Interviewer: The target is dephospho-CoA kinase from Flavobacteriales: MMRIGITGGIGSGKSFVCSIFKDYNFKIYNSDFQAKNILNKNKNVKRLIIAEFGELSYIDNILNTKYISDLIFSNHKKLDKINKIVHPEVFENYNDFLKKNSNYNIVYESALLFDYDNFKKNDYNILITCPENIRIERIMSRDNLEFDEVKSKINSQIDYRKKIDLANYHIQNIDKLETKRIIIEIIEEIILANEKK

The starting binder is a nanobody: QVQLVESGGGSVQAGGSLRLSCAASGSTFSDITMGWYRQAPGKQRELVAAISTSGITNYADFVKGRFTISRDNAKNTVYLQMNSLKPEDTAVYYCKATRLRPGPFVSYAVYWGQGTQVTVSS

Here is the predicted structure of the unmutated complex.
């Protein structure tokens, strides 16, 4: 089993890269999606959050982010408390995914891959970026938005340039055909390295 | 996705008043905390005021009751009423929005406006 970390910002083409890995029979774990499901659907997490934060923590089985935000606004340490409830369950969910897919190679997809030490357990980590001018053009065209609106969205994101040195591979996704070629070469290199073990 | 459009900056004499506005738009607004920051030339960006979705406010010490942050949830707009302005209030004023982001660790999505210049002459 090879473990691959994939990260990148909105509009970088992370989903496109993950789809190429899926075509090579990698199993994809989307950590952001699974954590959202755990927050909203895991009965133990829900019980612990309600015990800590009160019954208003949930509306119709969905985390009441407005209410939680107000509590954390008044006491920033409550962010640590919710994370101590959530993180163990996300960790167990990922471990179960690894057990169920023990015969496969794995992609761990996370927007915050390098913000936690768990990326060090991956065999390879891949950072996907896209130049700002191209991301702006893509988002303006896709979403029918004005330049200033798109620029504001871009300014709100994490600066992935500071994370380049943490990645084994850094891919600037400018041209999809070239990106696909590069990713396929990386996948074949990773598969060959795994066969030597 | 949250977009921020700032307005209301300009030049004013010391002792004067300005009202800054920041309109937030996007598909989701219900859990967004809003605030104002400022940056004078050669200085670090600093908090001026923040307001939660329910109207809980927080002000920097230098405000000393001169500024009032308020929020119109129907319009998704935050205001900064700035009274008794001083030359040292001269800065670029930035609107900030934060939204709680569920994830492997619960964190914040942070959004910034482009900034609006406030100039206070003596």
């Amino acid at each position: 089993m090879m473990r691959i970390g994939i990260t990148g910002g909105i509009g970088s083409g992370k989903s496109f890269v993950c789809s190429i890995f899926k075509d090579y029979n990698f199993k994809i774990y989307n950590s952001d999606f699974q954590a959202k499901n755990i927050l909203n659907k895991n009965k133990n997490v829900k019980r612990l959050i309600i015990a800590e934060f009160g019954e208003l923590s949930y509306i119709d089985n969905i985390l009441n982010t407005k209410y939680i935000s107000d509590l954390i606004f008044s006491n920033h340490k409550k962010l640590d408390k919710i994370n101590k409830i959530v993180h163990p369950e996300v960790f167990e969910n990922y471990n179960d995914f690894l057990k169920k897919n023990s015969n496969y190679n794995i992609v761990y997809e996370s927007a915050l891959l390098f913000d936690y030490d768990n990326f060090k357990k991956n065999d390879y980590n891949i950072l996907i970026t896209c130049p700002e001018n191209i991301r702006i053009e893509r988002i303006m065209s896709r979403d029918n938005l004005e330049f200033d609106e798109v620029k504001s969205k871009i300014n709100s994101q994490i600066d992935y340039r500071k994370k380049i040195d943490l990645a084994n591979y850094h891919i600037q996704n400018i041209d999809k055909l070239e990106t696909k070629r590069i990713i396929i070469e990386i996948i074949e290199e990773i598969i060959l390295a795994n066969e030597k073990k | 996705q949250v977009q921020l459009v700032e307005s209301g900056g300009g030049s004013v004499q010391a002792g004067g008043s300005l009202r800054l506005s920041c309109a937030a738009s996007g598909s989701t607004f219900s859990d967004i905390t809003m605030g104002w920051y400022r940056q004078a030339p050669g200085k670090q960006r600093e908090l001026v005021a923040a307001i939660s979705t329910s109207g809980i406010t927080n002000y920097a010490d230098f405000v000393k009751g001169r500024f009032t942050i308020s929020r119109d949830n129907a319009k998704n707009t935050v205001y900064l009423q700035m009274n008794s302005l001083k030359p040292e209030d001269t800065a670029v004023y930035y609107c900030k929005a934060t939204r709680l982001r569920p994830g492997p660790f619960v964190s914040y999505a942070v959004y910034w406006g482009q900034g609006t210049q406030v100039t206070v002459s003596s």

How does it sit?

Designer: The model cannot place it reliably. All structures and outcomes here are computed, and none is measured. Residues are numbered sequentially along each chain, without an antibody scheme.

Interviewer: What does R101Y do in the binder's CDR3?

Designer: It ranks lower than the start. An aromatic ring replaces a positive charge, but neither version has a dependable placement, so contacts cannot explain the drop.

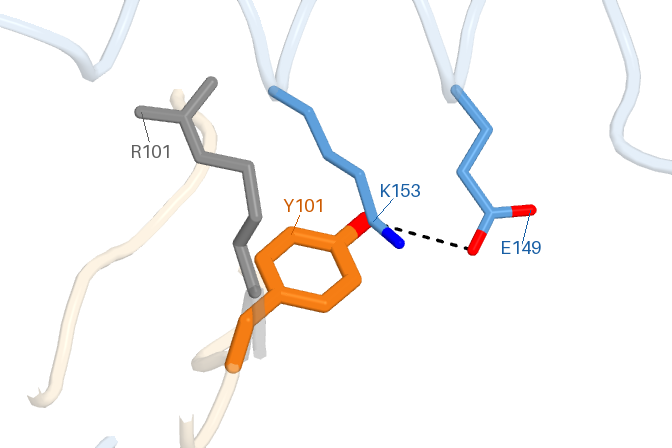
R101Y near target E149 and K153, with the old binder laid onto the new pose, the old side chain gray, the new one orange and target residues blue. Only one of the repeated predictions is pictured each time, with dashes for its possible hydrogen bonds; the discussion ignores those that don't recur across predictions.

Interviewer: And S52Y, in CDR2?

Designer: This also ranks lower. Tyrosine is much bulkier than serine, though with the pose unresolved I cannot point to a clash.

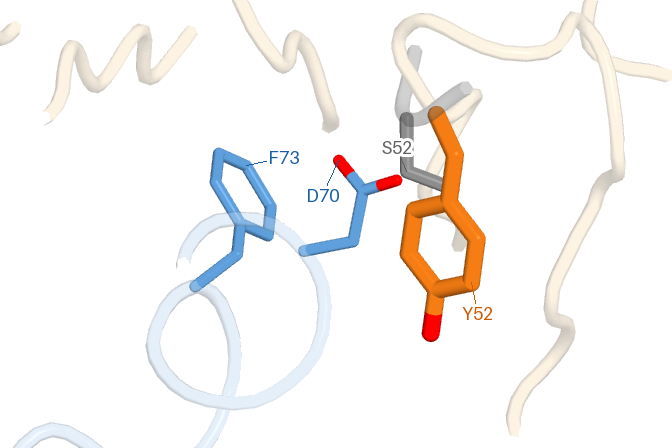
S52Y with target D70 and F73.

Interviewer: What about P104S, in CDR3?

Designer: The variant ranks lower, and its placement stays uncertain. Proline restricts the backbone, so serine may loosen the loop.

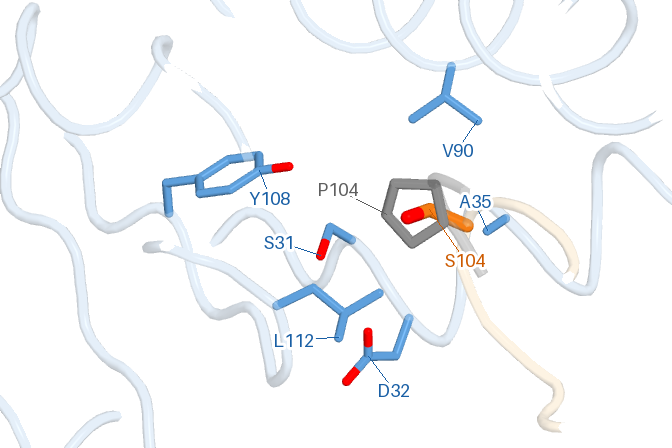
P104S with target residues including S31, D32 and A35.

Interviewer: How does V106R fare in the same loop?

Designer: Lower again. A compact hydrophobic side chain becomes long and charged, and there are no trustworthy contacts to interpret.

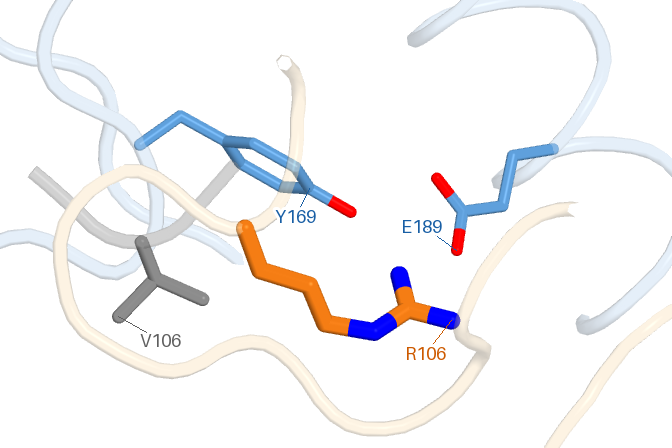
V106R near target Y169 and E189, with the old binder laid onto the new pose.

Interviewer: What happens with D31T, in CDR1?

Designer: It ranks about level. Removing this negative charge leaves the pose unsettled, and the starting design remains the baseline.

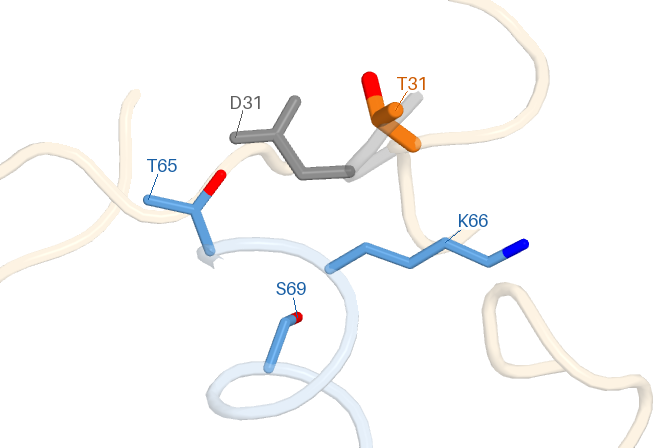
D31T with target T65, K66 and S69.

Interviewer: And Y108F, in the binder's CDR3?

Designer: It ranks higher and becomes the baseline. A credible pose emerges, with the binder's F108 against target I72 and L79. The swap removes only a hydroxyl, which would plausibly be costly to bury beside those hydrophobic side chains.

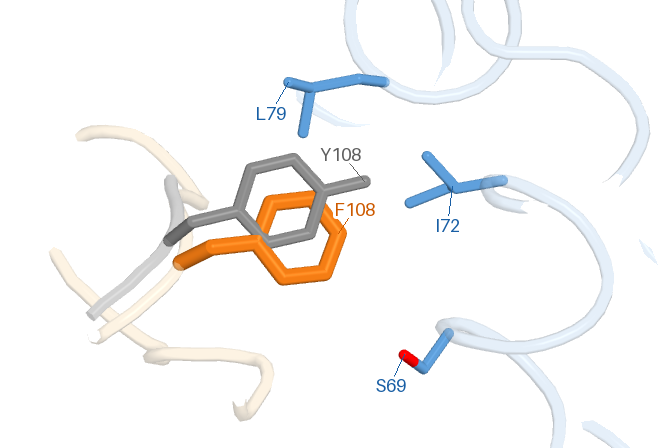
Y108F with target S69, I72 and L79.

Interviewer: What does T53D do in CDR2?

Designer: That variant ranks far lower. The binder's T53 rests against target K66 and hydrogen-bonds to its backbone; with aspartate, the pose becomes unreliable. A nearby lysine might seem to invite an acid, but aspartate cannot donate a hydrogen bond as threonine does, and target D70 may repel it.

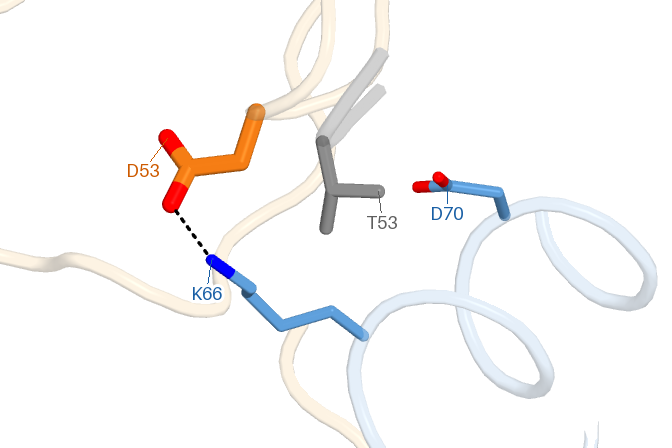
T53D with target K66 and D70.

Interviewer: And S54G, next door?

Designer: The ranking is essentially unchanged, so the baseline keeps serine. The binder's S54 hydrogen-bonds to target D70, and glycine does so through its backbone, while binder D31 gains contact with target K66. The serine hydroxyl appears dispensable.

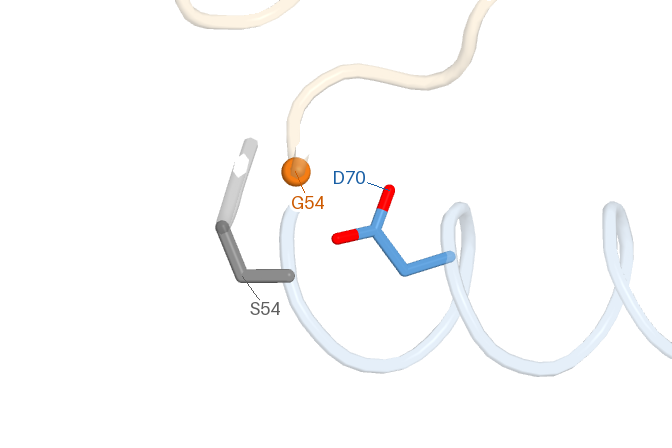
S54G with target D70.

Interviewer: What about S54D?

Designer: It ranks far lower. The model no longer settles on a pose, and the hydrogen bond to target D70 cannot be traced. Placing one carboxylate beside another probably causes repulsion, as suspected at position 53.

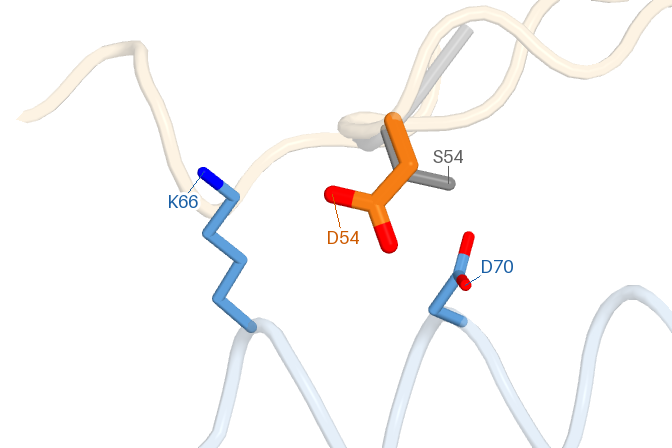
S54D with target K66 and D70, the variant laid onto the earlier design's pose.

Interviewer: How does P104T do?

Designer: It ranks lower. The binder's P104 lies against target S31 and A35, whereas threonine leaves the placement in doubt. Both serine and threonine fall short here, suggesting that proline's rigidity or nonpolar ring matters.

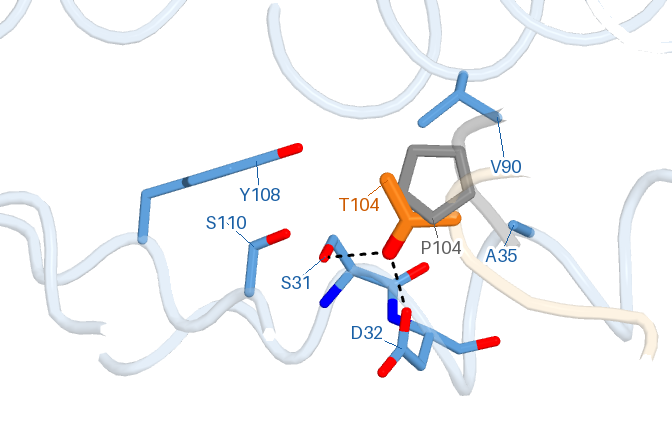
P104T with target residues including S31, D32 and A35.

Interviewer: And F105V, beside it?

Designer: This one ranks higher and joins Y108F in the baseline. Phenylalanine touches target H87 and Y116; valine keeps only Y116. The pose shifts, and binder Q114 meets target S152. A smaller side chain may let the loop seat better, though the contacts alone do not establish why.

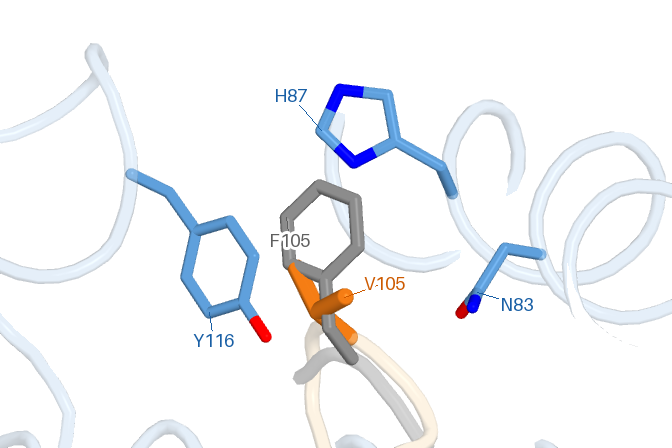
F105V with target N83, H87 and Y116.

Interviewer: What comes of I56L, in CDR2?

Designer: It ties, roughly, and the baseline keeps isoleucine. Either side chain lies against target F73, so that ring seems to accept both hydrophobic shapes. Binder Q114 loses touch with target S152 at no evident cost.

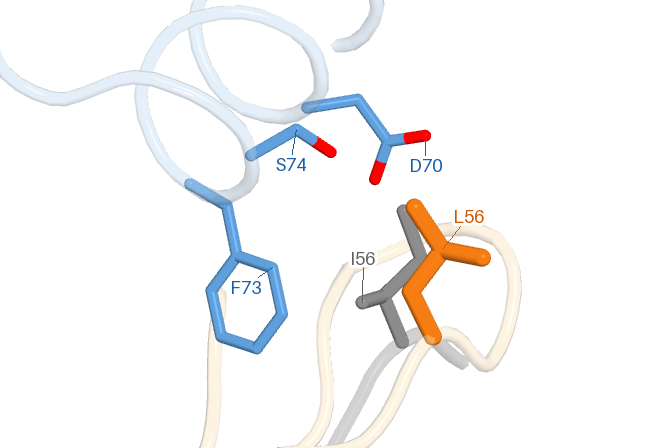
I56L with target D70, F73 and S74.

Interviewer: What about V106I, in CDR3?

Designer: The variant ranks higher, and the swap is carried forward. Valine contacts target L79 and I82, and its backbone hydrogen-bonds to N83. Isoleucine preserves all that and adds packing against target L39 and N83, although binder Q114 again leaves target S152. The extra carbon likely fills this hydrophobic patch better, which would also fit arginine's poor showing.

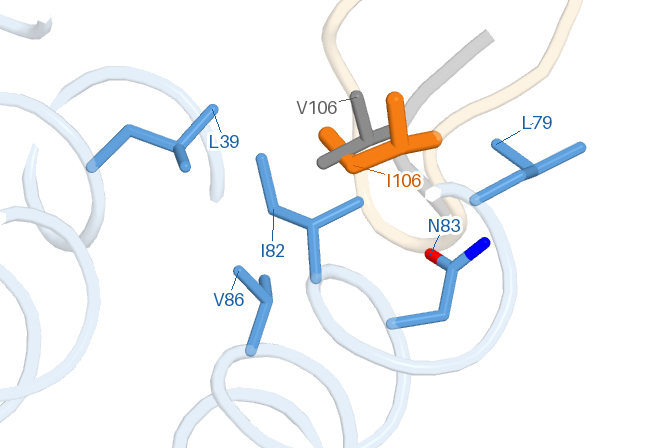
V106I with target L39, L79, I82, N83 and V86.

Interviewer: And P102L, in that loop?

Designer: It ranks higher and enters the baseline. Proline touches only target T65, while leucine also reaches K36, L39 and L63. Its longer side chain probably buries more nonpolar surface, so reach seems more useful than rigidity here.

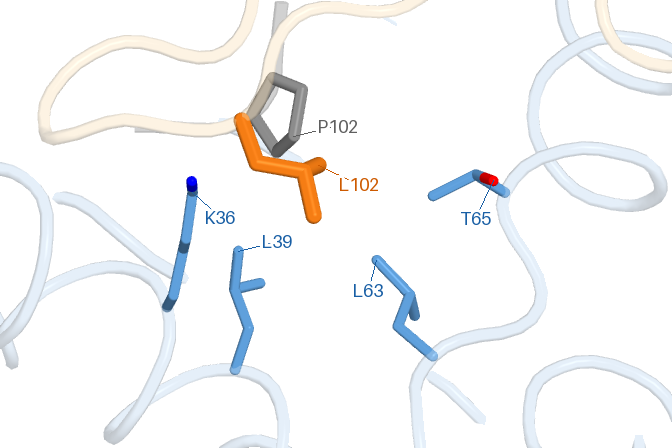
P102L with target K36, L39, L63 and T65.

Interviewer: What does S54R do in CDR2?

Designer: It ranks lower, so serine stays. Arginine keeps the backbone hydrogen bond to target D70 and replaces serine's side-chain hydrogen bond with packing and a salt bridge. Those contacts do not explain the drop. Since glycine is tolerated, the cost may lie in confining a long, charged side chain.

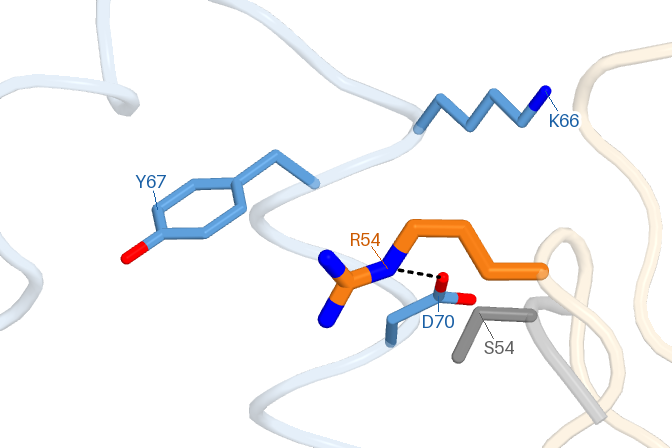
S54R with target K66, Y67 and D70.

Interviewer: Which design comes out on top?

Designer: The one with P102L+F105V+V106I+Y108F, all in CDR3: QVQLVESGGGSVQAGGSLRLSCAASGSTFSDITMGWYRQAPGKQRELVAAISTSGITNYADFVKGRFTISRDNAKNTVYLQMNSLKPEDTAVYYCKATRLRLGPVISFAVYWGQGTQVTVSS

It ranks far higher than the start, although its predicted interface is only moderately certain.

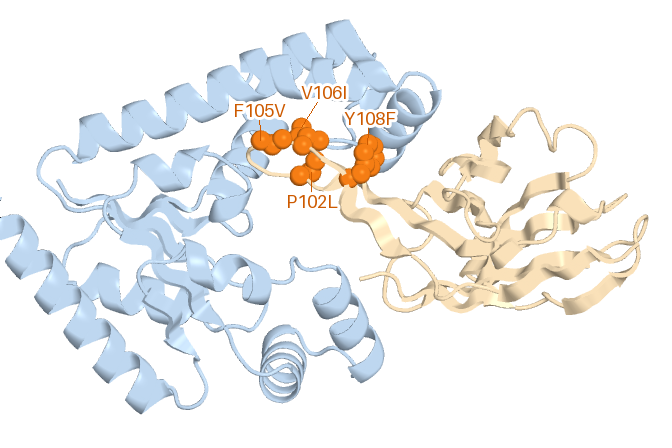
The final complex, with the target pale blue, the binder pale orange and the side chains that differ from the start as orange spheres.

Interviewer: What does this target want from a binder?

Designer: The predictions favor a hydrophobic CDR3 fitted to the target's helices. The binder's L102 and I106 share target L39, I106 and F108 share L79, and L100 lies against T65 and I68. They favor leucine at 102, proline at 104, valine over phenylalanine at 105, isoleucine at 106 and a ring without a hydroxyl at 108.

Target F73 is another anchor, surrounded by binder T33, A50, S52, I56 and N58, with leucine also acceptable at 56. Target D70 takes hydrogen bonds from binder S52, T53 and S54, where small, uncharged residues are preferred. Binder Q1, S25 and Y111 add contacts around target S152 and S156, though no variant tests them.

The predictions argue most strongly against acids at binder positions 53 and 54. They also disfavor tyrosine at 52 or 101, serine or threonine at 104, and arginine at 106 or 54, even when the latter forms a salt bridge.